# Side-chain replacements in an antibody Fv designed against Rpo5

The target is the archaeal DNA-directed RNA polymerase subunit Rpo5.

Target sequence (residues cited without a prefix): MPKKSKKKKVEKGKKEKLRSHSEIDITQHYLVPKHEILSEEEKKELLEKYKVKLEDLPKILITDPAISKLNPKPGDIVRIVRMDPVAGESVYYRVVIEE

Starting Fv (heavy chain H: and light chain L:, each numbered sequentially): VH: QVQLVQSGAEVKKPGASVKVSCKASGYTFGDELISWVRQAPGQGLEWMGVIFSGGYTNYAQKLQGRVTMTTDTSTSTAYMELRSLRSDDTAVYYCARDTIEAFDVWGQGTTVTVSS VL: DIQMTQSPSSLSASVGDRVTITCRASEDISSDLSWYQQKPGKAPKLLIYAASKLRTGVPSRFSGSGSGTDFTLTISSLQPEDFATYYCQQTKKTDTFGQGTKLEIK

A model of the two together, with the target as the first chain:
Amino acid sequence: MPKKSKKKKVEKGKKEKLRSHSEIDITQHYLVPKHEILSEEEKKELLEKYKVKLEDLPKILITDPAISKLNPKPGDIVRIVRMDPVAGESVYYRVVIEE
Amino acid sequence: QVQLVQSGAEVKKPGASVKVSCKASGYTFGDELISWVRQAPGQGLEWMGVIFSGGYTNYAQKLQGRVTMTTDTSTSTAYMELRSLRSDDTAVYYCARDTIEAFDVWGQGTTVTVSS
Amino acid sequence: DIQMTQSPSSLSASVGDRVTITCRASEDISSDLSWYQQKPGKAPKLLIYAASKLRTGVPSRFSGSGSGTDFTLTISSLQPEDFATYYCQQTKKTDTFGQGTKLEIK
């Protein structure tokens, strides 16, 4: 029973390669805030500074497209760096949750 | 232009309370933290406490029991209330945007004078 | 609380001088230190965070260094607008400030 999935994969790979080179690298870097997962040491230091608990932090869903590439886990803390042309750089933190 | 704009100067008697407002403008008031700092005449800076947008607070031990910090996200405003005022509470009170690593935006300050 | 001690408490200098202000923490604060400039009647202004990172828009004559307990703010060539009081702040735990260093024109 022959499957046509091989042609799909090859054609999909070509489209993704072309798109990711020209559109995603240039446009998304300018418009999307940087998201990064804190190390366990950074997470510990952040929570200890003000004696805050994870439940007291603002939340971001594990399914959020902004962090999906980072392979987040529940309880991870995401540092978000937003660059506002008028206001300048701002940094804030959210905890990853499942619904 | 990013600004934190504070309420005007206040003169209070000992035993009274004061509530200072701090309105954010020029950026989206969001998940950022607001810290409050005071400076007595001719003195250095003293951290008073921090408020997270979700309502969590951490107050300097010296002020625990006398201070309350709140936010109103619908008006992009933070508030600091100091109760049972004494003459040594005379100071300029600042709000500041707290990035955990630094206080990168400061209000213009609110002078509170406590005298009989 | 982590105590922050600045040195000197005050100094006089001339335009063009290289100025160094130090800050010592009572315990290891890694690189969790920021520097502020304050002019009379004005709010403090952030210069440096994370011990050595210059805030956007701050002149490059300002630099910070150090880690652990000993930190330094350097102004490589003093300008007239740099006469002010300078504060360090530890940001590892609940914030504390140094007592300030007043920089005056000679």

All structures and binding effects described here are computed predictions, and none is an experimental finding.

## 1. H:D31→K / H:F52→W

The mutant H:D31→K / H:F52→W is a much poorer predicted binder than the starting design. Originally, H:D31 forms a salt bridge with target R94 and rests against Y92, while H:F52 lies against Y50, V52 and L57. The mutant cannot be placed reliably. Lysine may repel R94, and tryptophan may overfill the hydrophobic patch, but their effects cannot be separated.

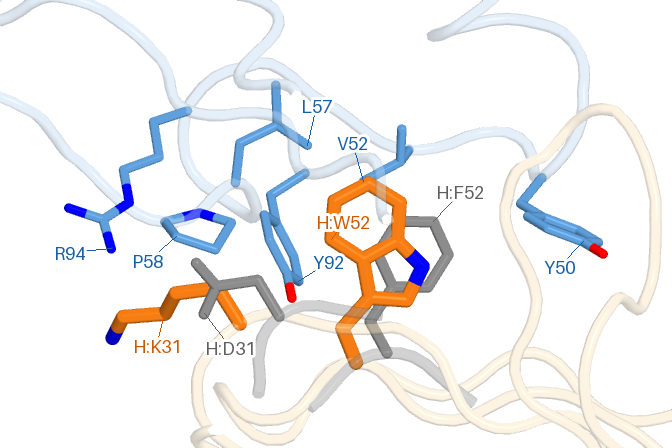
H:D31→K / H:F52→W with target Y50, V52, L57, Y92 and R94; old side chains are gray, new ones orange and target residues blue. In every panel, a dashed line is a polar contact in that particular model; the text goes by what most predictions agree on, which may be fewer bonds.

## 2. H:G26→N / H:Y56→M

Together, H:G26→N / H:Y56→M are expected to reduce affinity sharply. Heavy position 26 has no persistent target contact in either form. H:Y56, in CDR-H2, hydrogen-bonds to the backbone of target Y50 and K51 and lies against V52 and D56; methionine keeps only the D56 contact. L:T94 also loses its contact with Y50, although H:R97 gains a hydrogen bond to Y92. Loss of the aromatic ring is the likelier cause.

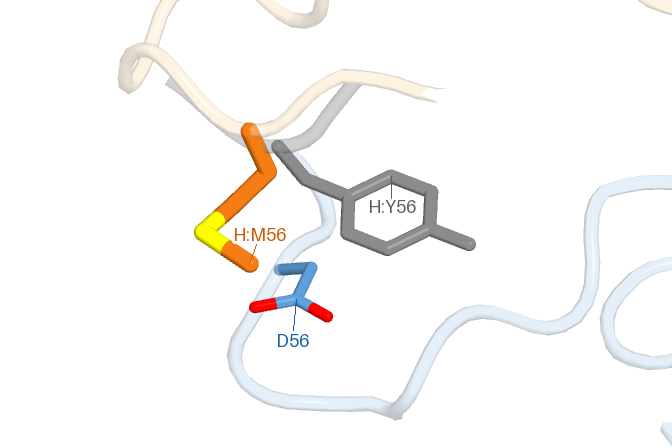
H:Y56→M beside target D56, with the old binder superimposed on the new pose.

## 3. H:F52→L / H:D98→A

With H:F52→L / H:D98→A, the Fv is expected to be a far weaker binder. Both original side chains contact target Y50, and H:D98 also hydrogen-bonds to it. No dependable binding geometry emerges for the mutant. Leucine offers less flat surface and alanine has no hydrogen-bonding side chain, so either could loosen the site around Y50.

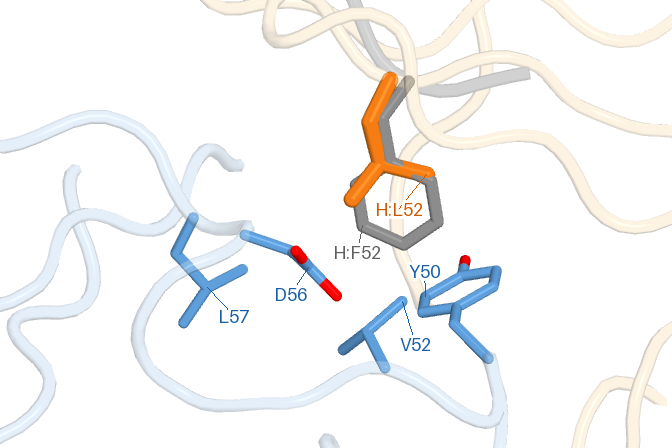
H:F52→L with target Y50, V52, D56 and L57.

## 4. H:I100→P

The single replacement H:I100→P is expected to hurt considerably. In CDR-H3, isoleucine contacts target Y50 and Y93 and makes a backbone hydrogen bond to K49. Proline here touches L46 and Y93, without that bond. H:W47 and H:V50 also lose contact with Y50, and H:Y56 loses its bond to the Y50 backbone, suggesting that the constrained residue shifts how this Fv sits on the target.

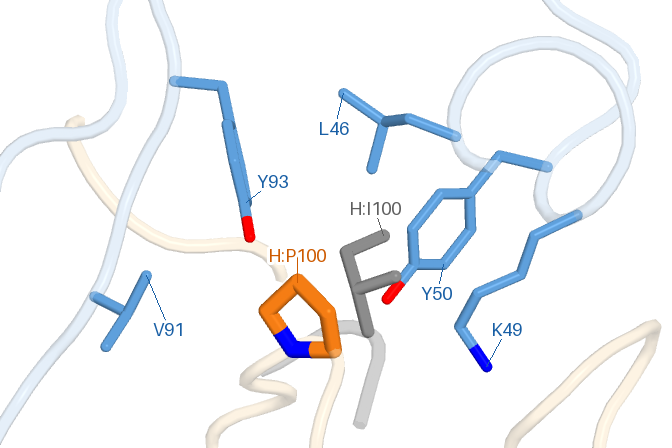
H:I100→P with target L46, K49, Y50, V91 and Y93.

## 5. H:V50→W / L:T94→Q

A much poorer predicted binder results from H:V50→W / L:T94→Q. Both original residues lie against target Y50, and L:T94 shares a backbone-to-backbone hydrogen bond with K49. The mutant's placement is uncertain. Tryptophan plausibly takes up room that Y50 needs, though glutamine may also contribute.

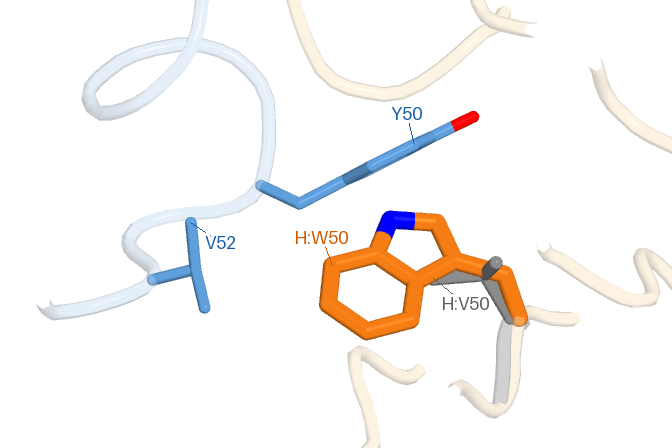
H:V50→W with target Y50 and V52, the mutant superimposed on the earlier design's pose.

## 6. H:S35→W

H:S35→W is expected to reduce affinity greatly. The small serine only grazes target Y50, and with tryptophan the complex cannot be modelled with confidence. A marginal contact need not mean spare room: the indole probably crowds Y50 or the binder residues around it.

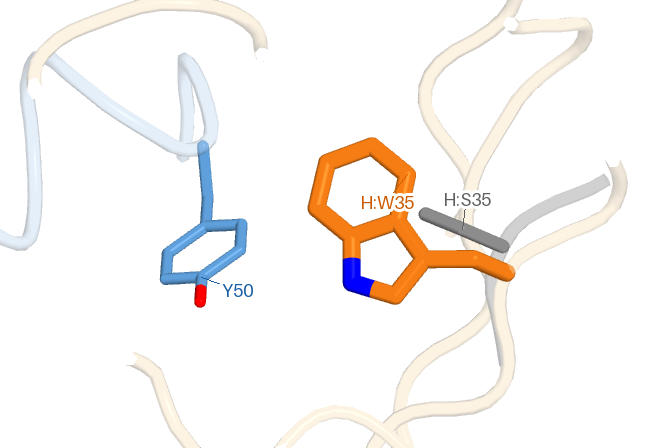
H:S35→W with target Y50.

## 7. H:G26→R / L:K92→R

Predicted binding is essentially unchanged by H:G26→R / L:K92→R. Heavy position 26 still makes no lasting contact. L:K92 only brushes target E45 and K49, whereas arginine forms a salt bridge with E45. The new pair brings no evident benefit, perhaps because water competes for both charges, and neither replacement is kept.

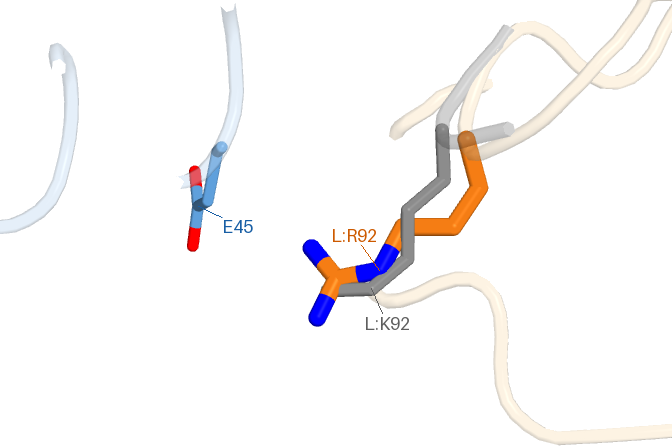
L:K92→R with target E45.

## 8. H:S53→L / H:F103→W

The mutant H:S53→L / H:F103→W is expected to be a weaker binder than the starting design, still the running best. H:S53 has a marginal contact with target P58 that leucine does not maintain, and either aromatic residue at heavy position 103 only skims Y50. These small differences do not explain the result.

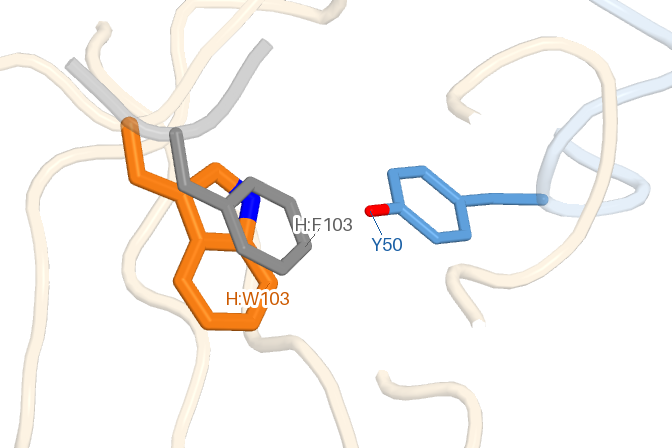
H:F103→W with target Y50.

## 9. H:E32→H

H:E32→H is expected to enhance affinity, and this mutant becomes the running best. The CDR-H1 glutamate scarcely reaches target S90, whereas histidine settles against Y92. A largely neutral ring probably suits this aromatic neighbour better than a carboxylate does. Elsewhere, L:Y49 gains contact with E89, and L:K53 comes close to the like-charged R79, a possible cost.

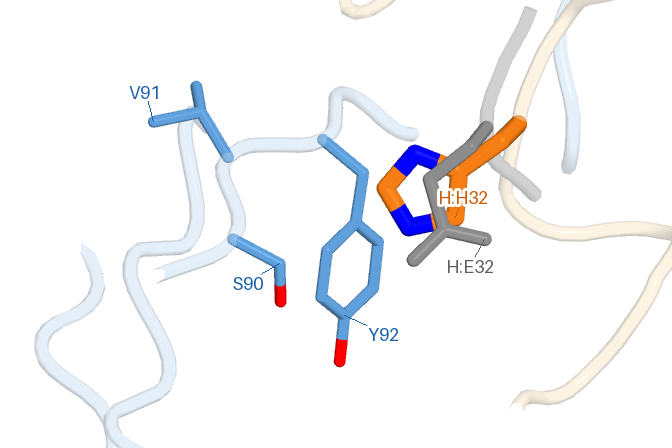
H:E32→H with target S90, V91 and Y92.

## 10. H:Y56→L / L:K92→S

Against the new running best, H:Y56→L / L:K92→S is a far poorer predicted binder. H:Y56 had contacted target Y50, K51, V52 and D56 and hydrogen-bonded to the backbone there, while L:K92 was peripheral. The mutant has no reliable pose. As with methionine in mutant 2, an aliphatic side chain seems a poor substitute for the ring, although neither replacement is tested alone.

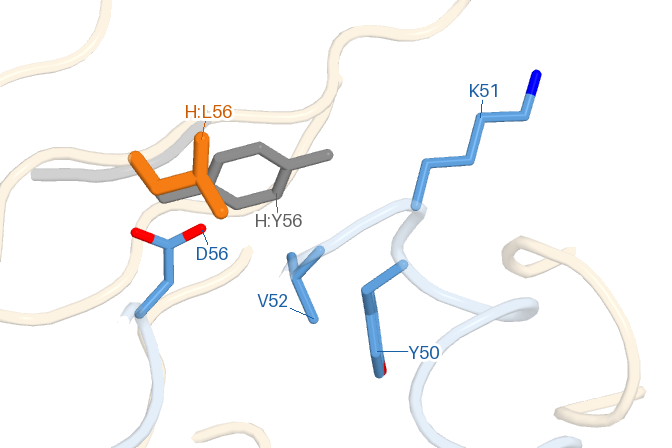
H:Y56→L with target Y50, K51, V52 and D56.

## 11. H:L33→F / H:F52→W

Combining H:L33→F / H:F52→W is expected to hurt severely. Both original residues border target Y50, with H:F52 also reaching V52 and L57. The mutant's contacts cannot be assigned with confidence, but enlarging two side chains beside the same tyrosine may leave it too little space.

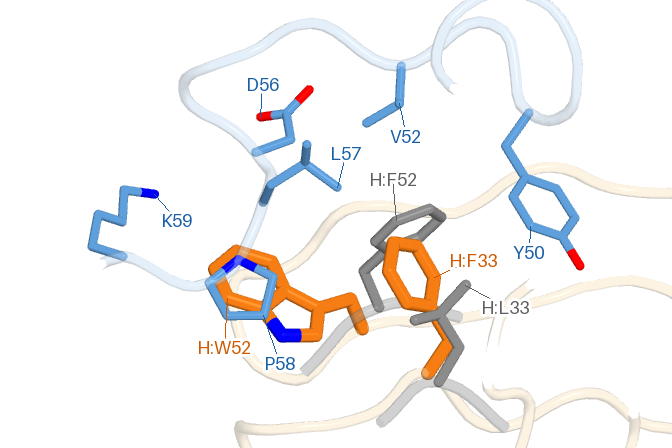
H:L33→F / H:F52→W with target Y50, V52, D56, L57, P58 and K59.

## 12. H:T99→N / L:D95→N

A better predicted binder results from H:T99→N / L:D95→N, and both replacements join H:E32→H in the running best. Heavy position 99 contacts target V91 before and after. L:N95 exchanges the aspartate's salt bridge to K49 for a hydrogen bond, and still hydrogen-bonds to Y50, though it no longer packs against it.

Elsewhere, H:R97 gains a hydrogen bond to S90, L:T94 recovers the backbone bond to K49 seen in the starting design, and L:K53 leaves the vicinity of R79. The H:E101 bond to Y93 and the L:Y49 contact with E89 disappear. The benefit may come from this broader rearrangement, and cannot be assigned to either asparagine.

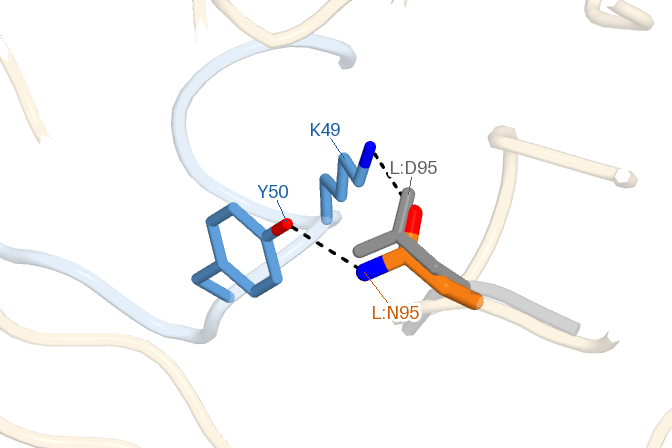
L:D95→N with target K49 and Y50.

## 13. H:I100→P / H:E101→T

The pair H:I100→P / H:E101→T is expected to reduce affinity. Here proline preserves isoleucine's contacts with target L46 and Y93 and its backbone bond to K49. Threonine gives up the glutamate's salt bridge with R79 and only grazes Y93, while H:Y56 stops packing against Y50 and K51. The missing charge pair is a plausible cause, but mutant 4 suggests that proline may share responsibility.

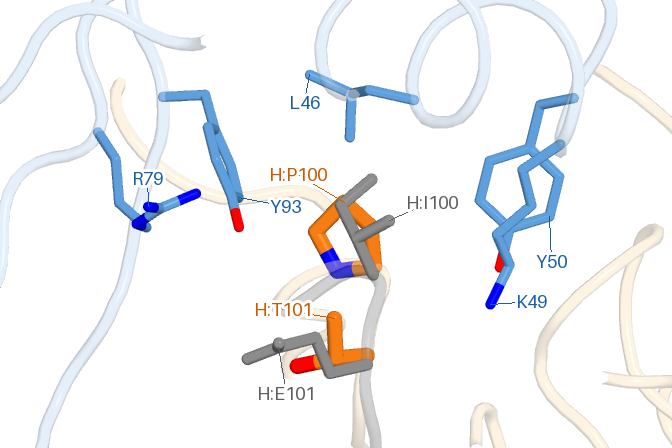
H:I100→P / H:E101→T with target L46, K49, Y50, R79 and Y93.

## 14. H:Y56→F

H:Y56→F is expected to leave affinity about the same, and is not carried forward. Removing the hydroxyl eliminates the hydrogen bonds to the target backbone, and the K51 contact goes too, but the ring still lies against Y50, V52 and D56. Read alongside mutants 2 and 10, this suggests that aromatic packing matters more here than hydrogen bonding.

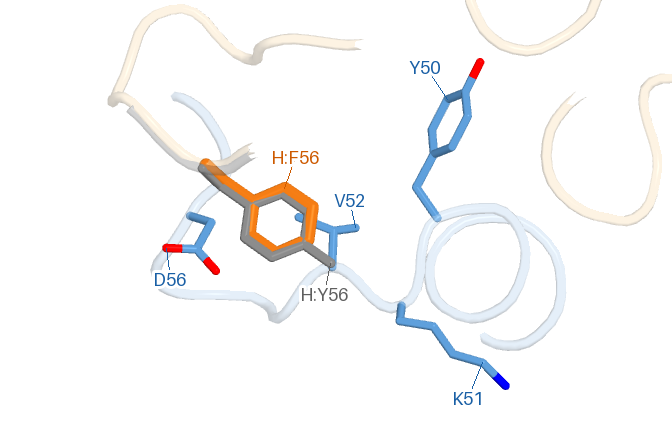
H:Y56→F with target Y50, K51, V52 and D56.

## 15. H:E101→G / L:T94→D

With H:E101→G / L:T94→D, the Fv is expected to be a much weaker binder. Glycine loses the salt bridge to target R79 and may make CDR-H3 more flexible. L:D94 retains backbone bonding to K49 and adds a salt bridge with K51, and H:I100 gains packing against K49. However, light position 94, H:Y56 and H:N58 all cease to pack against Y50. The new contacts apparently cannot offset the losses at R79 and Y50.

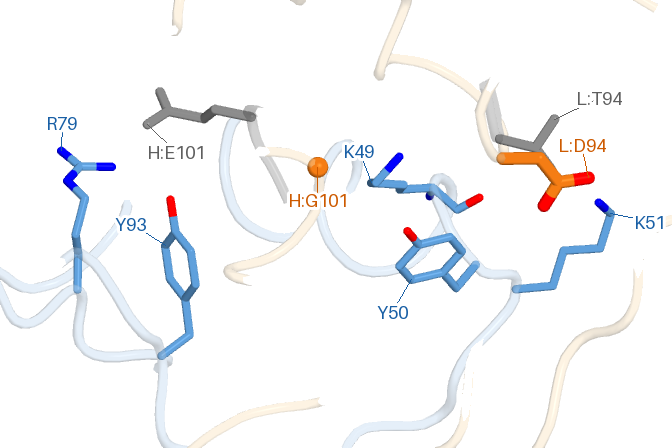
H:E101→G / L:T94→D with target K49, Y50, K51, R79 and Y93.

## 16. H:L33→F

On its own, H:L33→F gives a poorer predicted binder. Phenylalanine keeps the contact with target Y50 and also reaches L57. Meanwhile H:F52 shifts from Y50 and V52 toward D56 and P58, and H:Y56 loses its bond to the K51 backbone. The larger ring seems to gain its extra contact by displacing well-placed neighbours.

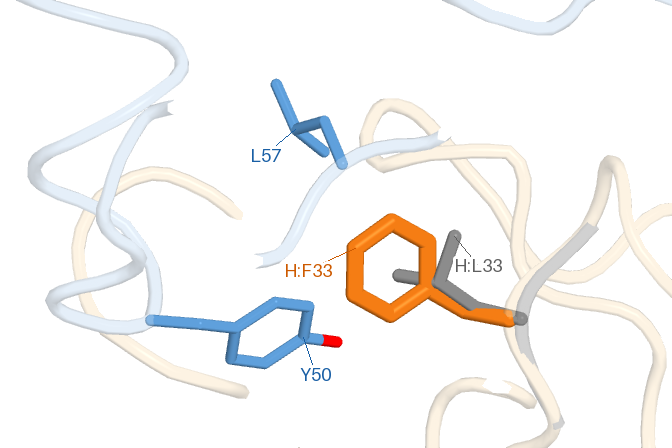
H:L33→F with target Y50 and L57, the old binder superimposed on the new pose.

## Final design and target preferences

The best design overall is mutant 12, which carries H:E32→H / H:T99→N / L:D95→N. It is a much better predicted binder than the starting Fv, and its interface is modelled with confidence.

Final sequence: VH: QVQLVQSGAEVKKPGASVKVSCKASGYTFGDHLISWVRQAPGQGLEWMGVIFSGGYTNYAQKLQGRVTMTTDTSTSTAYMELRSLRSDDTAVYYCARDNIEAFDVWGQGTTVTVSS VL: DIQMTQSPSSLSASVGDRVTITCRASEDISSDLSWYQQKPGKAPKLLIYAASKLRTGVPSRFSGSGSGTDFTLTISSLQPEDFATYYCQQTKKTNTFGQGTKLEIK

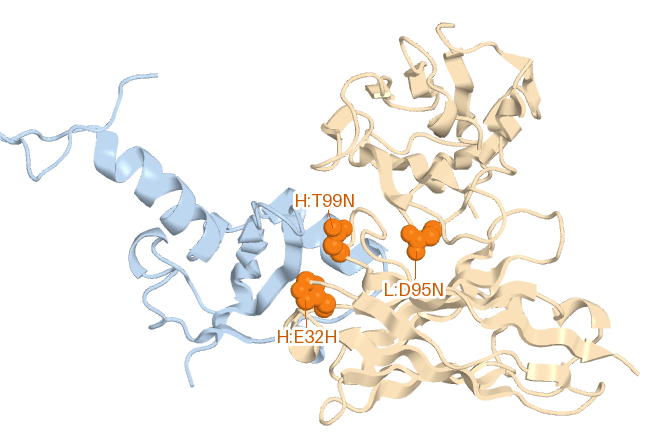
The final complex, with the target pale blue, the binder pale orange and side chains that differ from the start as orange spheres.

The predictions favor a close-fitting pocket around target Y50, lined by hydrophobic H:L33, H:W47, H:V50 and H:F52, with hydrogen bonds from polar H:N58, H:D98 and L:N95. Heavy position 56 appears to need an aromatic ring, either tyrosine or phenylalanine. The adjacent target K49 is held by the backbones of H:I100, L:T91 and L:T94 and by neutral L:N95, which is favored in combination with H:N99 against V91.

Along the target's strands, the predictions favor histidine at heavy position 32 against Y92 and isoleucine at heavy position 100 against Y93. They also support keeping acidic H:D31 and H:E101 opposite R94 and R79, although that evidence comes from double mutants.

The changes they disfavor are added bulk around Y50 (heavy positions 33 and 35, and probably 50 and 52), proline at heavy position 100, and combinations that strip rings or hydrogen-bonding groups from the pocket. Extra salt bridges to E45 or K51 bring no net predicted gain in the mutants that form them.